The binder covered a mostly helical surface on a carboxymuconolactone decarboxylase family protein from an unclassified Paenibacillus. Aromatic side chains and glycines lay among exposed lysines there, with loops from near both ends of the chain at the edges.

Target sequence: METRFIMGKVFPKGYAAVGNLYKVATESSIEMTLQELMYIRASQINKCAFCIDGHTKKARAYGETEQRIYALSAWEDSNLFTEKEKAALALTESITLINKEQLPDSVYREVEKHFSQEEIAELIMAAIMINTFNRVAIATRLIP

The starting design, an 80-residue minibinder, met this surface mainly with its second and third helices: QFETKEEIKEYIYERLDEIEEEIEEIKEEAKENGENKNYYYMEIEEQLFDVMDLWVEVDDDPIEEKIKSLYDLLYEVQKQ

This is the structural model for those sequences.
């Protein structure tokens, strides 16, 4: 199986727009450890192997543990994640699986317990950003 | 802070040369430890995104050609 093409080469202006979203989302007030958990989780749901490989390594570089990464796909039933982290992960799953239940009020209210409105906007955009990259990588068959 | 488009272009060229040097360095590291090649790809892309954000403002064809060539080089690292 071969990569179809490299988006940054074939459509650099379009890919630059995605890159700007990446910069804005990652430079937000949300701590990088939490961002990387969101990115790994969304990438697992979308089955983006390239993004899982890259983001698990980035998470490790920021001090994330292997055990938390191994447990991430089952975060809801784990004591390894804080309530704040679980709220962000639930939001990430809802955004990723948007056609399943949209963003339920119960998920949104839980996020409101831990985050300001500005921070919630940042979480939403981070979740959208990783889903955008997942889609580019999958569509062009960018593979580990 | 940039005062002219020419200053922006000069900065972009300097950054692209630095990024190219870094790609050549990680190309050698990836030969020894291929398991990090996607991490290297993503690290370089972050730098490229900074340059591409500025490049859109000046819309310069020679800069675009260089960006495309760096994506070719970066893909060679990933394919190792």
């Amino acid at each position: 199986m071969e990569t179809r093409f490299i988006m940054g080469k074939v459509f650099p202006k379009g890919y630059a727009a995605v890159g700007n979203l990446y910069k804005v989302a990652t430079e937000s007030s949300i701590e990088m450890t939490l961002q990387e958990l969101m990115y790994i989780r969304a990438s697992q749901i979308n089955k983006c192997a390239f993004c899982i490989d890259g983001h698990t390594k980035k998470a490790r570089a920021y001090g994330e543990t292997e055990q938390r990464i191994y447990a991430l796909s089952a975060w809801e039933d784990s004591n390894l994640f804080t309530e704040k982290e679980k709220a962000a992960l639930a939001l990430t799953e809802s955004i990723t699986l948007i056609n399943k239940e949209q963003l339920p009020d119960s998920v949104y209210r839980e996020v409101e317990k831990h985050f300001s409105q500005e921070e919630i906007a940042e979480l939403i955009m981070a979740a959208i950003m990783i889903n955008t990259f997942n889609r580019v990588a999958i569509a062009t068959r960018l593979i580990p | 802070q940039f005062e002219t488009k020419e200053e922006i272009k000069e900065y972009i060229y300097e950054r692209l040369d630095e990024i190219e040097e870094e790609i050549e360095e990680i190309k050698e590291e990836a030969k020894e430890n291929g398991e990090n090649k996607n991490y290297y790809y993503m690290e370089i892309e972050e730098q490229l995104f900074d340059v591409m954000d500025l490049w859109v403002e000046v819309d310069d064809d020679p800069i675009e050609e260089k960006i495309k060539s760096l994506y070719d080089l970066l893909y060679e690292v990933q394919k190792q």

Nothing here was made or tested in a laboratory, so structures and binding effects alike are predictions. Each mutant was built from the best design so far, the incumbent, and compared with it.

The first mutant was Phe49→Leu/Ile67→Lys. The binder's Phe49, in helix 2, lay against the target's Tyr15, Gly19, Tyr22, Lys23 and Phe133, while Ile67, in helix 3, only grazed target Gly8. With both changes made, the binder was predicted to grip far more loosely than the incumbent. It could not be placed reliably, so there were no new contacts to interpret. Losing a ring from an aromatic patch and adding a charge at a nonpolar position were both plausible causes.

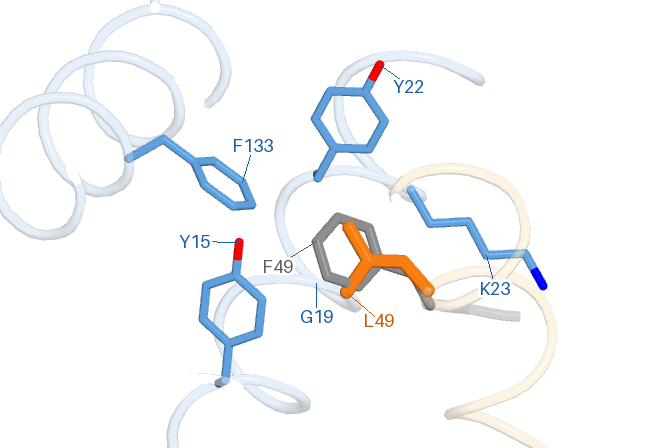
Phe49→Leu with target Tyr15, Gly19, Tyr22, Lys23 and Phe133; in the close-ups, the old side chain is gray, the new one orange and the target's residues blue. Throughout, dashed lines are the polar contacts of just the one model drawn; the text follows the consensus of the predictions, so the two can differ.

Glu35→Ser changed a binder loop residue that made a backbone hydrogen bond to target Lys57. In silico, affinity stayed about the same. Serine kept the bond, as might be expected of a contact made through the main chain.

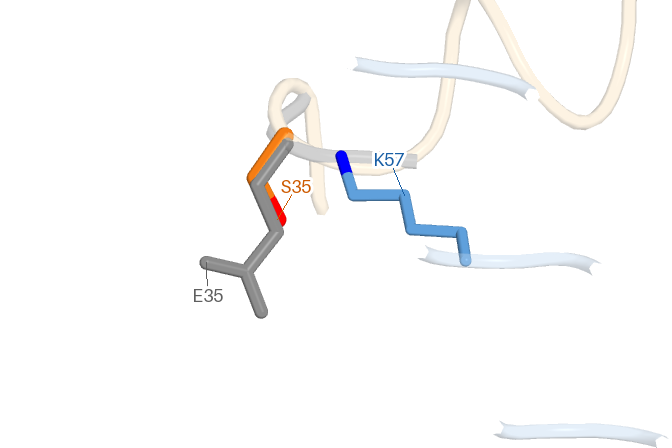
Glu35→Ser with target Lys57.

Asp59→Tyr/Tyr75→Asn altered two separate sites. Asp59, in a binder loop, formed a salt bridge with target Lys13, and Tyr75, in helix 3, hydrogen-bonded to target Thr3 and rested on Thr3 and Ile6. The predicted strength of binding shrank sharply. Tyr59 leaned on Lys13 with no charge to pair with it, and the short Asn75 reached Ile6 but not Thr3. Either loss could have been responsible.

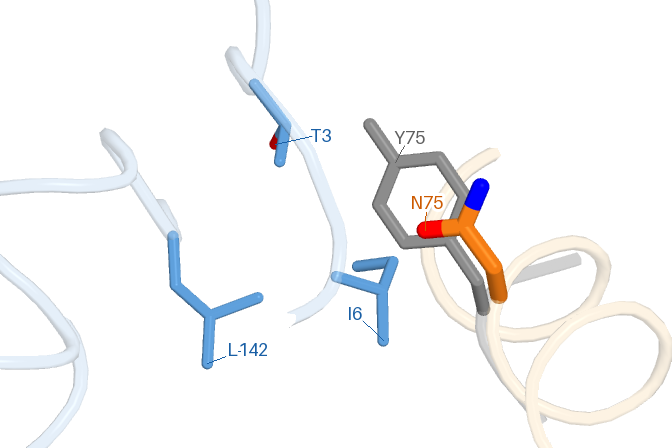
Tyr75→Asn with target Thr3, Ile6 and Leu142.

Tyr39→Ser/Phe49→Met replaced the central Phe49 along with another helix 2 ring, which lay on target Lys57 and Lys58. The modelled grip was much looser than the incumbent's. Ser39 made no lasting contact, and Met49 kept the phenylalanine's neighbors except Lys23. Binder Met52 picked up target Tyr15, but the bonds from Glu35 to target Lys57 and from Glu43 to target Lys58 disappeared. Smaller or more flexible side chains probably covered the surface less well than the rings had.

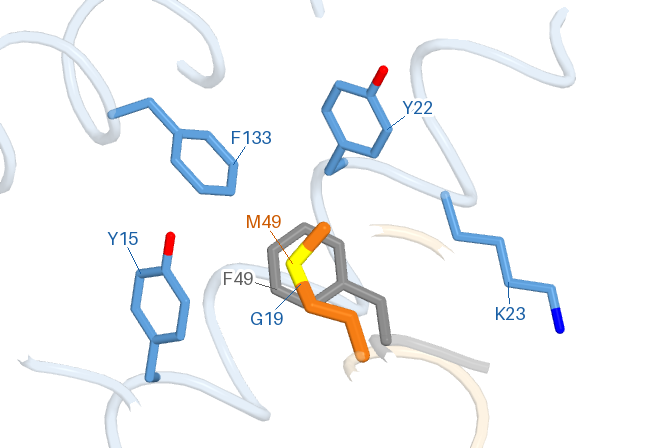
Phe49→Met with target Tyr15, Gly19, Tyr22, Lys23 and Phe133.

In Glu45→Lys/Tyr75→Leu, the binder gave up a helix 2 glutamate that hydrogen-bonded to target Tyr15 and lay against it, and the tyrosine on target Thr3 and Ile6. Computed affinity fell steeply. Lys45 retained only the hydrogen bond, Leu75 touched only Ile6, and binder Met42 left target Phe50. Both replacements for Tyr75 had now lost Thr3, a suggestive pattern, although a positive charge facing a lysine-rich target might also have hurt.

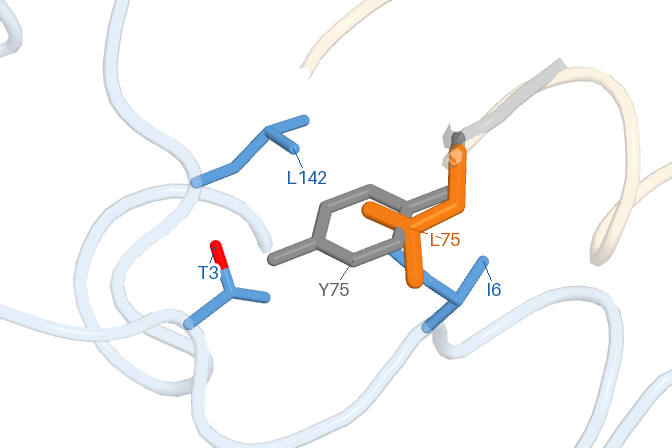
Tyr75→Leu with target Thr3, Ile6 and Leu142.

Asn38→Pro came near the start of helix 2, where the asparagine sat against target Phe50, Asp53 and Pro144 and hydrogen-bonded to that aspartate. The predicted strength of binding persisted. Proline kept the same neighbors without the hydrogen bond, while binder Met42 gained target Cys51 and Glu43 lost its salt bridge to target Lys58. The asparagine's bond was apparently dispensable, and proline is often tolerated in a helix's first turn.

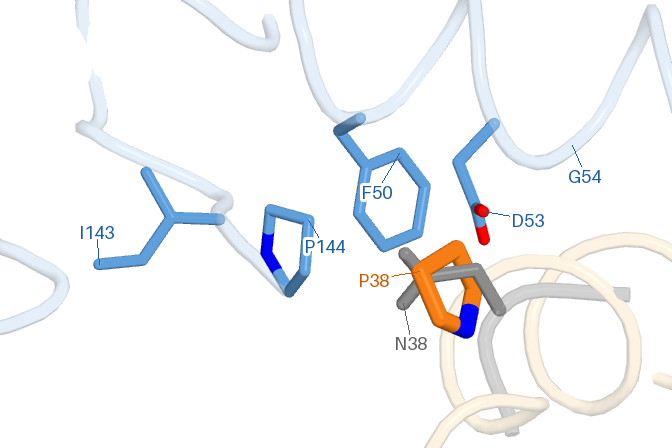
Asn38→Pro with target Phe50, Asp53, Gly54, Ile143 and Pro144.

Glu22→Met/Lys68→Gly paired a helix 1 position that had no stable contact with a helix 3 lysine lying on target Lys9 and Pro12. The binder was predicted to grip about as tightly as the incumbent. Met22 stayed clear of the target, and Gly68 only brushed Lys9. The lysine's contacts may have been worth little, or their loss may have been offset by removing a like charge near Lys9.

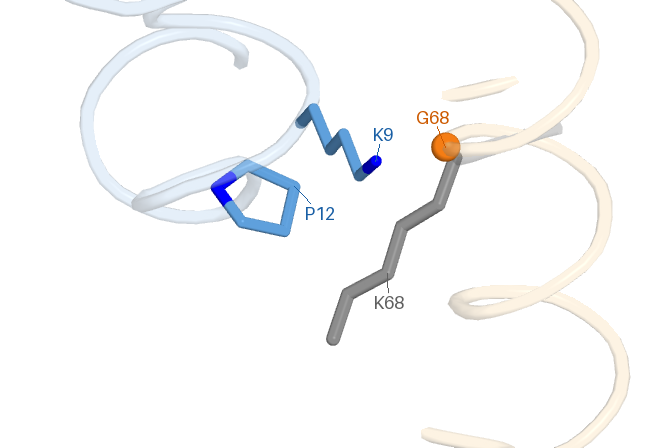
Lys68→Gly with target Lys9 and Pro12.

Asp59→Asn neutralized the binder's partner in the salt bridge with target Lys13. In silico, affinity hardly moved, and the amide formed a hydrogen bond to the same lysine. The charge thus seemed unnecessary. This pointed toward Tyr75→Asn in the earlier pair, without clearing the bulky Tyr59.

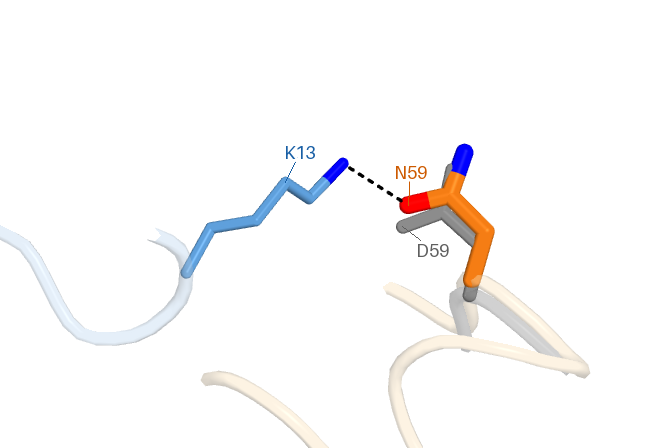
Asp59→Asn with target Lys13.

Tyr41→Lys/Phe49→Tyr removed a helix 2 ring from target Phe50 and Leu142 and added a hydroxyl to the ring beside target Tyr15 and Gly19. Predicted binding weakened greatly. Lys41 found no steady partner, and Tyr49 kept its patch except for Lys23. Binder Tyr75 gained target Phe50, but Glu35, Asn38 and Met42 lost contacts with target Lys57, Asp53 and Phe50, respectively. Lysine was probably a poor cover for a hydrophobic spot, and the hydroxyl may have been hard to accommodate.

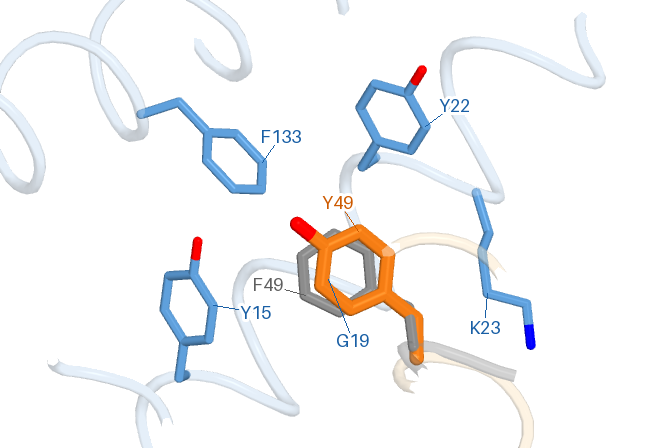
Phe49→Tyr with target Tyr15, Gly19, Tyr22, Lys23 and Phe133.

Asn38→Val returned to the binder residue beside target Phe50, Asp53 and Pro144. With this change, the binder was predicted to grip more tightly, and the mutant became the incumbent. Valine gave up the hydrogen bond, kept those neighbors and added target Gly54, although binder Met42 slipped off Phe50. A compact, branched, nonpolar side chain probably fitted this hollow well. Being nonpolar was apparently not enough, since proline had brought no gain and had not picked up Gly54.

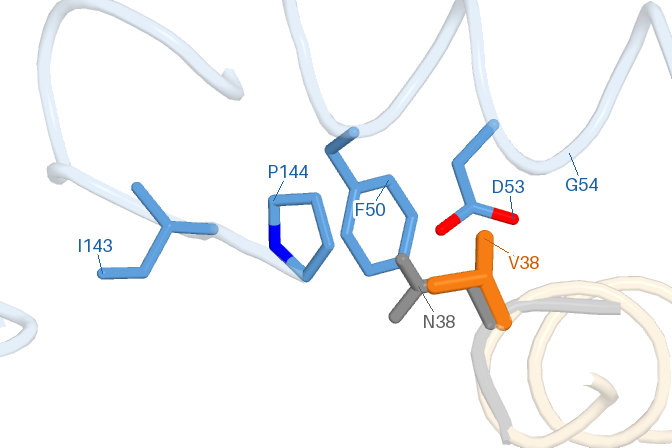
Asn38→Val with target Phe50, Asp53, Gly54, Ile143 and Pro144.

Glu45→Phe, built on the Val38 design, replaced the glutamate that bonded to and rested on target Tyr15. Computed affinity dropped a long way. The ring lay on target Phe50 instead, and binder Val38 lost both Phe50 and Asp53, while Glu35 lost target Lys57. New contacts from Tyr41 to target Asp53 and from Met52 to target Tyr15 evidently did not compensate. The bulky ring seemed to have unseated that end of helix 2.

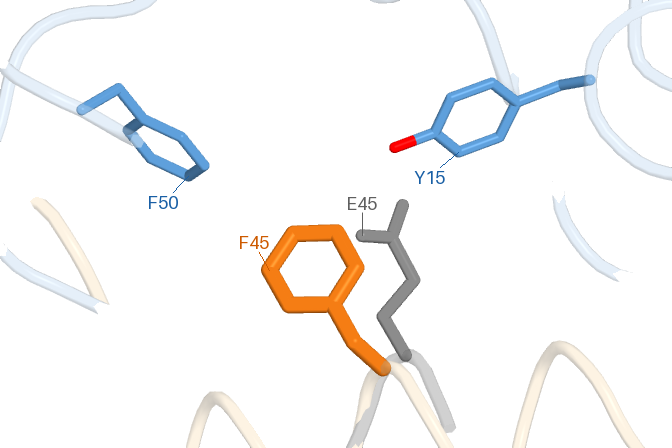
Glu45→Phe with target Tyr15 and Phe50.

Glu45→Val gave the same binder position, facing target Tyr15, a small nonpolar side chain. The modelled strength of binding held. Valine made only glancing contact with Tyr15, so the glutamate's hydrogen bond appeared expendable. Phenylalanine's problem was therefore more likely its bulk, and lysine's, if it had one, its length or charge.

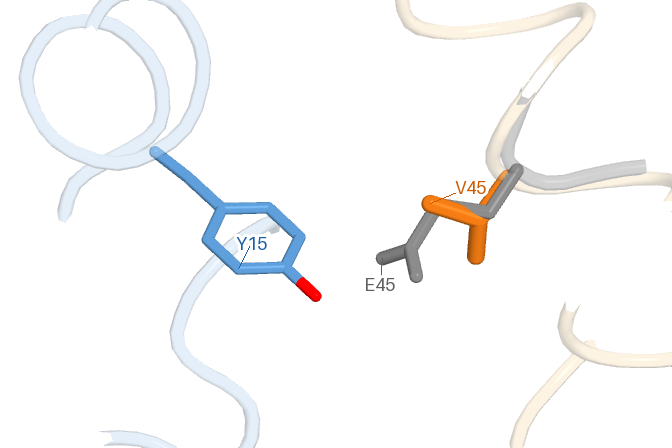
Glu45→Val with target Tyr15.

Tyr39→Phe/Glu46→Asp trimmed two helix 2 residues. Tyr39 lay on target Lys57 and Lys58, while Glu46 touched and hydrogen-bonded to target Tyr22 and formed a salt bridge with Lys58. The predicted grip was about as tight as the incumbent's. Phe39 kept both lysines, suggesting that the ring made those contacts without needing its hydroxyl. The shorter Asp46 paired with target Lys23 instead, and binder Asp53 gained a hydrogen bond to target Asn20, perhaps making up for what was lost.

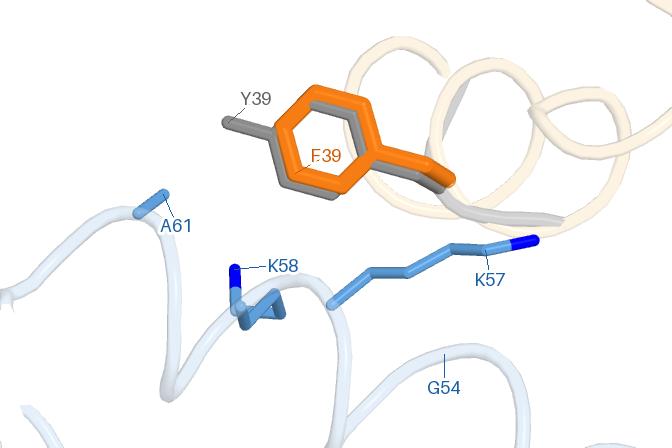
Tyr39→Phe with target Gly54, Lys57, Lys58 and Ala61.

Val38→His/Gln78→Asn changed the valine among target Phe50, Asp53, Gly54 and Pro144, and a helix 3 glutamine that hydrogen-bonded to the backbone of target Ile143. In silico, affinity was far lower. His38 bonded to Asp53 and still touched Phe50 but lost Gly54 and Pro144, and Asn78 merely skimmed Phe50, Ile143 and Pro144. Binder Glu35, Tyr41 and Met42 also lost target Lys57, Leu142 and Lys58, respectively. Histidine may have been too large for the hollow, though the shortened amide could have shared the blame.

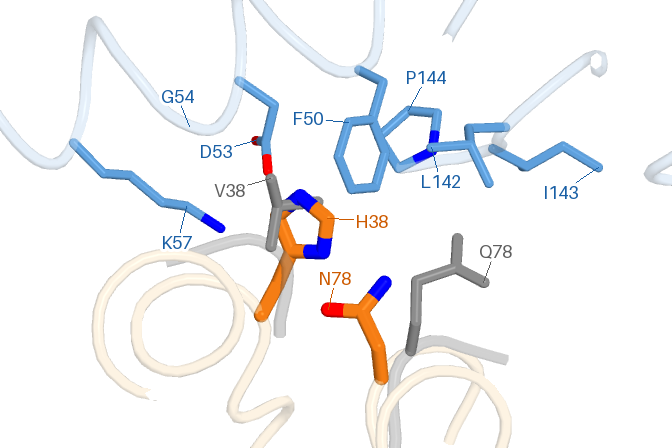
Val38→His/Gln78→Asn with target Phe50, Asp53, Gly54, Lys57, Leu142, Ile143 and Pro144.

Met52→Glu put a charge on helix 2 where methionine had rested on target Pro12 and Ala16. The predicted strength of binding was essentially unchanged. Glutamate kept Ala16 and lost Pro12, and binder Asp53 bonded to target Asn20. The position was probably exposed enough for the carboxylate to stay in water.

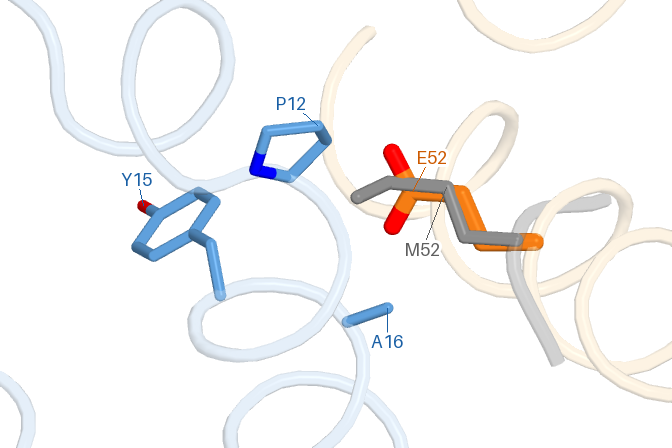
Met52→Glu with target Pro12, Tyr15 and Ala16.

Asp72→Ala removed a helix 3 acid that lay against target Lys9 and formed a salt bridge with it. The binder was expected to hold on about as well as the incumbent. Alanine still touched Lys9, and the bond from binder Asp53 to target Asn20 appeared again. Surface salt bridges often contribute little, because water already satisfies both charges, and that may have applied here.

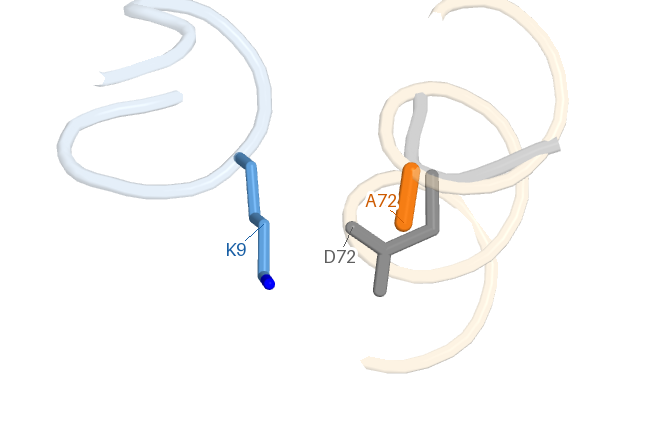
Asp72→Ala with target Lys9.

Asp50→Gln/Gln78→Val changed the helix 2 aspartate paired with target Lys23 and the glutamine bonded to the backbone of target Ile143. Computed affinity stayed level. Gln50 only grazed target Lys23 and Glu27, while Val78 settled against target Phe50. Either the polar contacts had mattered little or the new hydrophobic one balanced their loss.

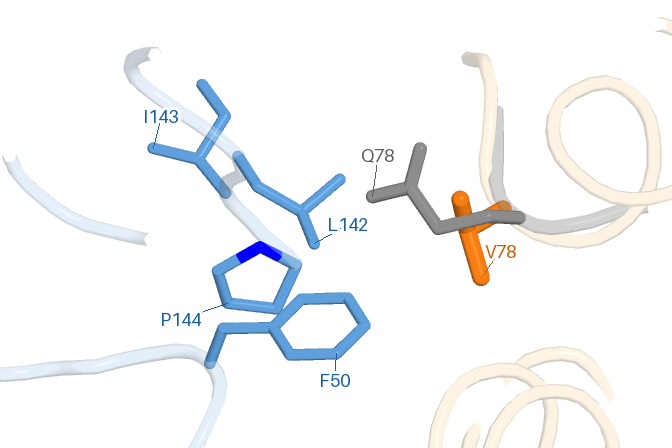
Gln78→Val with target Phe50, Leu142, Ile143 and Pro144.

Met42→Ile/Asp53→Ser shortened two helix 2 side chains. Met42 lay on target Gly54, His55 and Lys58, and the binder's Asp53 touched target Asn20 and formed a salt bridge with Lys23. Predicted binding remained about as strong. Ile42 kept Gly54 and Lys58 but not His55, and Ser53 scarcely reached either former partner. Isoleucine seemed to supply enough nonpolar cover, and another ion pair looked optional.

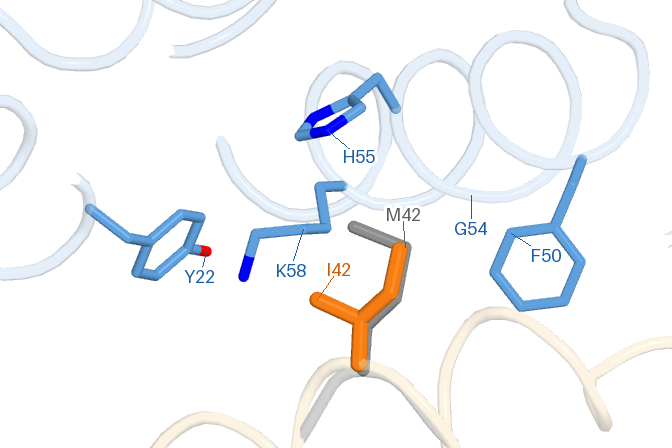
Met42→Ile with target Tyr22, Phe50, Gly54, His55 and Lys58.

Tyr71→Trp/Gln78→Leu fell entirely in helix 3. Tyr71 lay against target Ile6, Gly8, Lys9 and Tyr15, and Gln78 made its hydrogen bond to the backbone of target Ile143. With both changes made, the binder was predicted to grip more tightly, and this mutant took over as the incumbent. Trp71 covered Gly8, Lys9 and Tyr15 but left Ile6, while Leu78 met target Phe50 and Leu142. Binder Asp53 bonded to target Asn20, Glu45 no longer rested on target Tyr15, and Phe49 lost target Tyr22. The broader ring, the leucine's hydrophobic contacts or both could explain the gain, since neither change was tried alone.

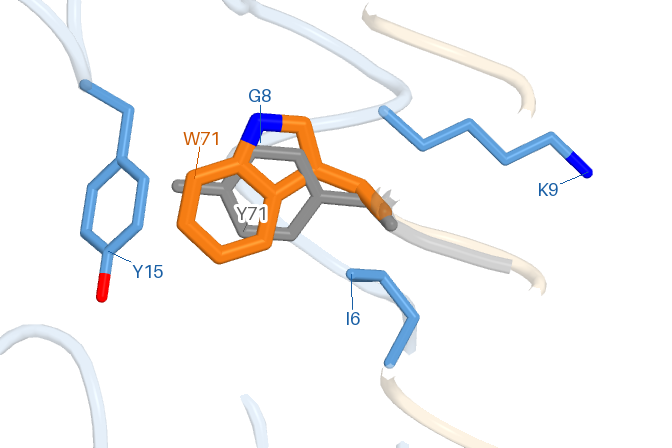
Tyr71→Trp with target Ile6, Gly8, Lys9 and Tyr15.

The best design overall carried Asn38→Val/Tyr71→Trp/Gln78→Leu. It was predicted to bind far better than the starting design, and its interface was modelled with confidence.

Final sequence: QFETKEEIKEYIYERLDEIEEEIEEIKEEAKENGENKVYYYMEIEEQLFDVMDLWVEVDDDPIEEKIKSLWDLLYEVLKQ

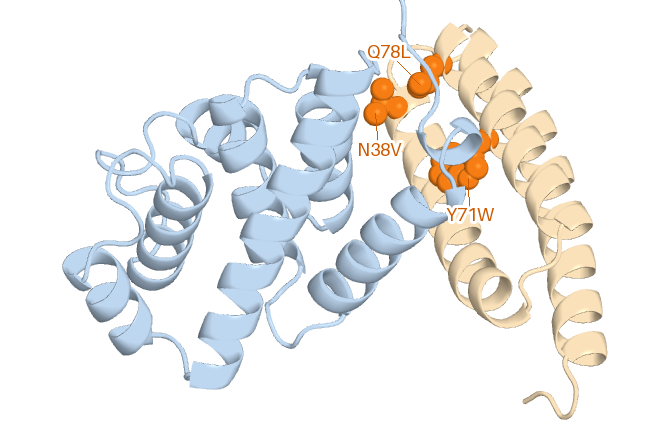
The whole final complex, with the target pale blue, the binder pale orange and the side chains that differ from the start as orange spheres.

The predictions favored a binder that covered the target's aromatic and nonpolar patches with side chains of well-matched size. Around target Phe50, Leu142 and Pro144, that meant a compact valine at binder position 38, the only gain traced to a single change, with Tyr41 and Leu78 close by. Around target Tyr15, it meant Phe49 over Gly19 and a large ring at 71 over Gly8, with tryptophan and Leu78 supported only as a pair. Tyr75 on target Thr3 and Ile6 also looked worth keeping, as did a ring at 39 along target Lys57 and Lys58 and a medium-sized nonpolar residue at 42. Every mutant that replaced Tyr41, Phe49 or Tyr75 fared much worse in the models, though each carried a second change.

The predictions were more permissive at binder positions 35, 46, 50, 52, 53, 68 and 72, and position 59 accepted a neutral amide, so individual salt bridges to the target's lysines seemed to count for little. They argued most clearly against a bulky ring at 45 and, less directly, against histidine at 38, lysine at 41 or 45, and stripping the rings from the binder's contact face.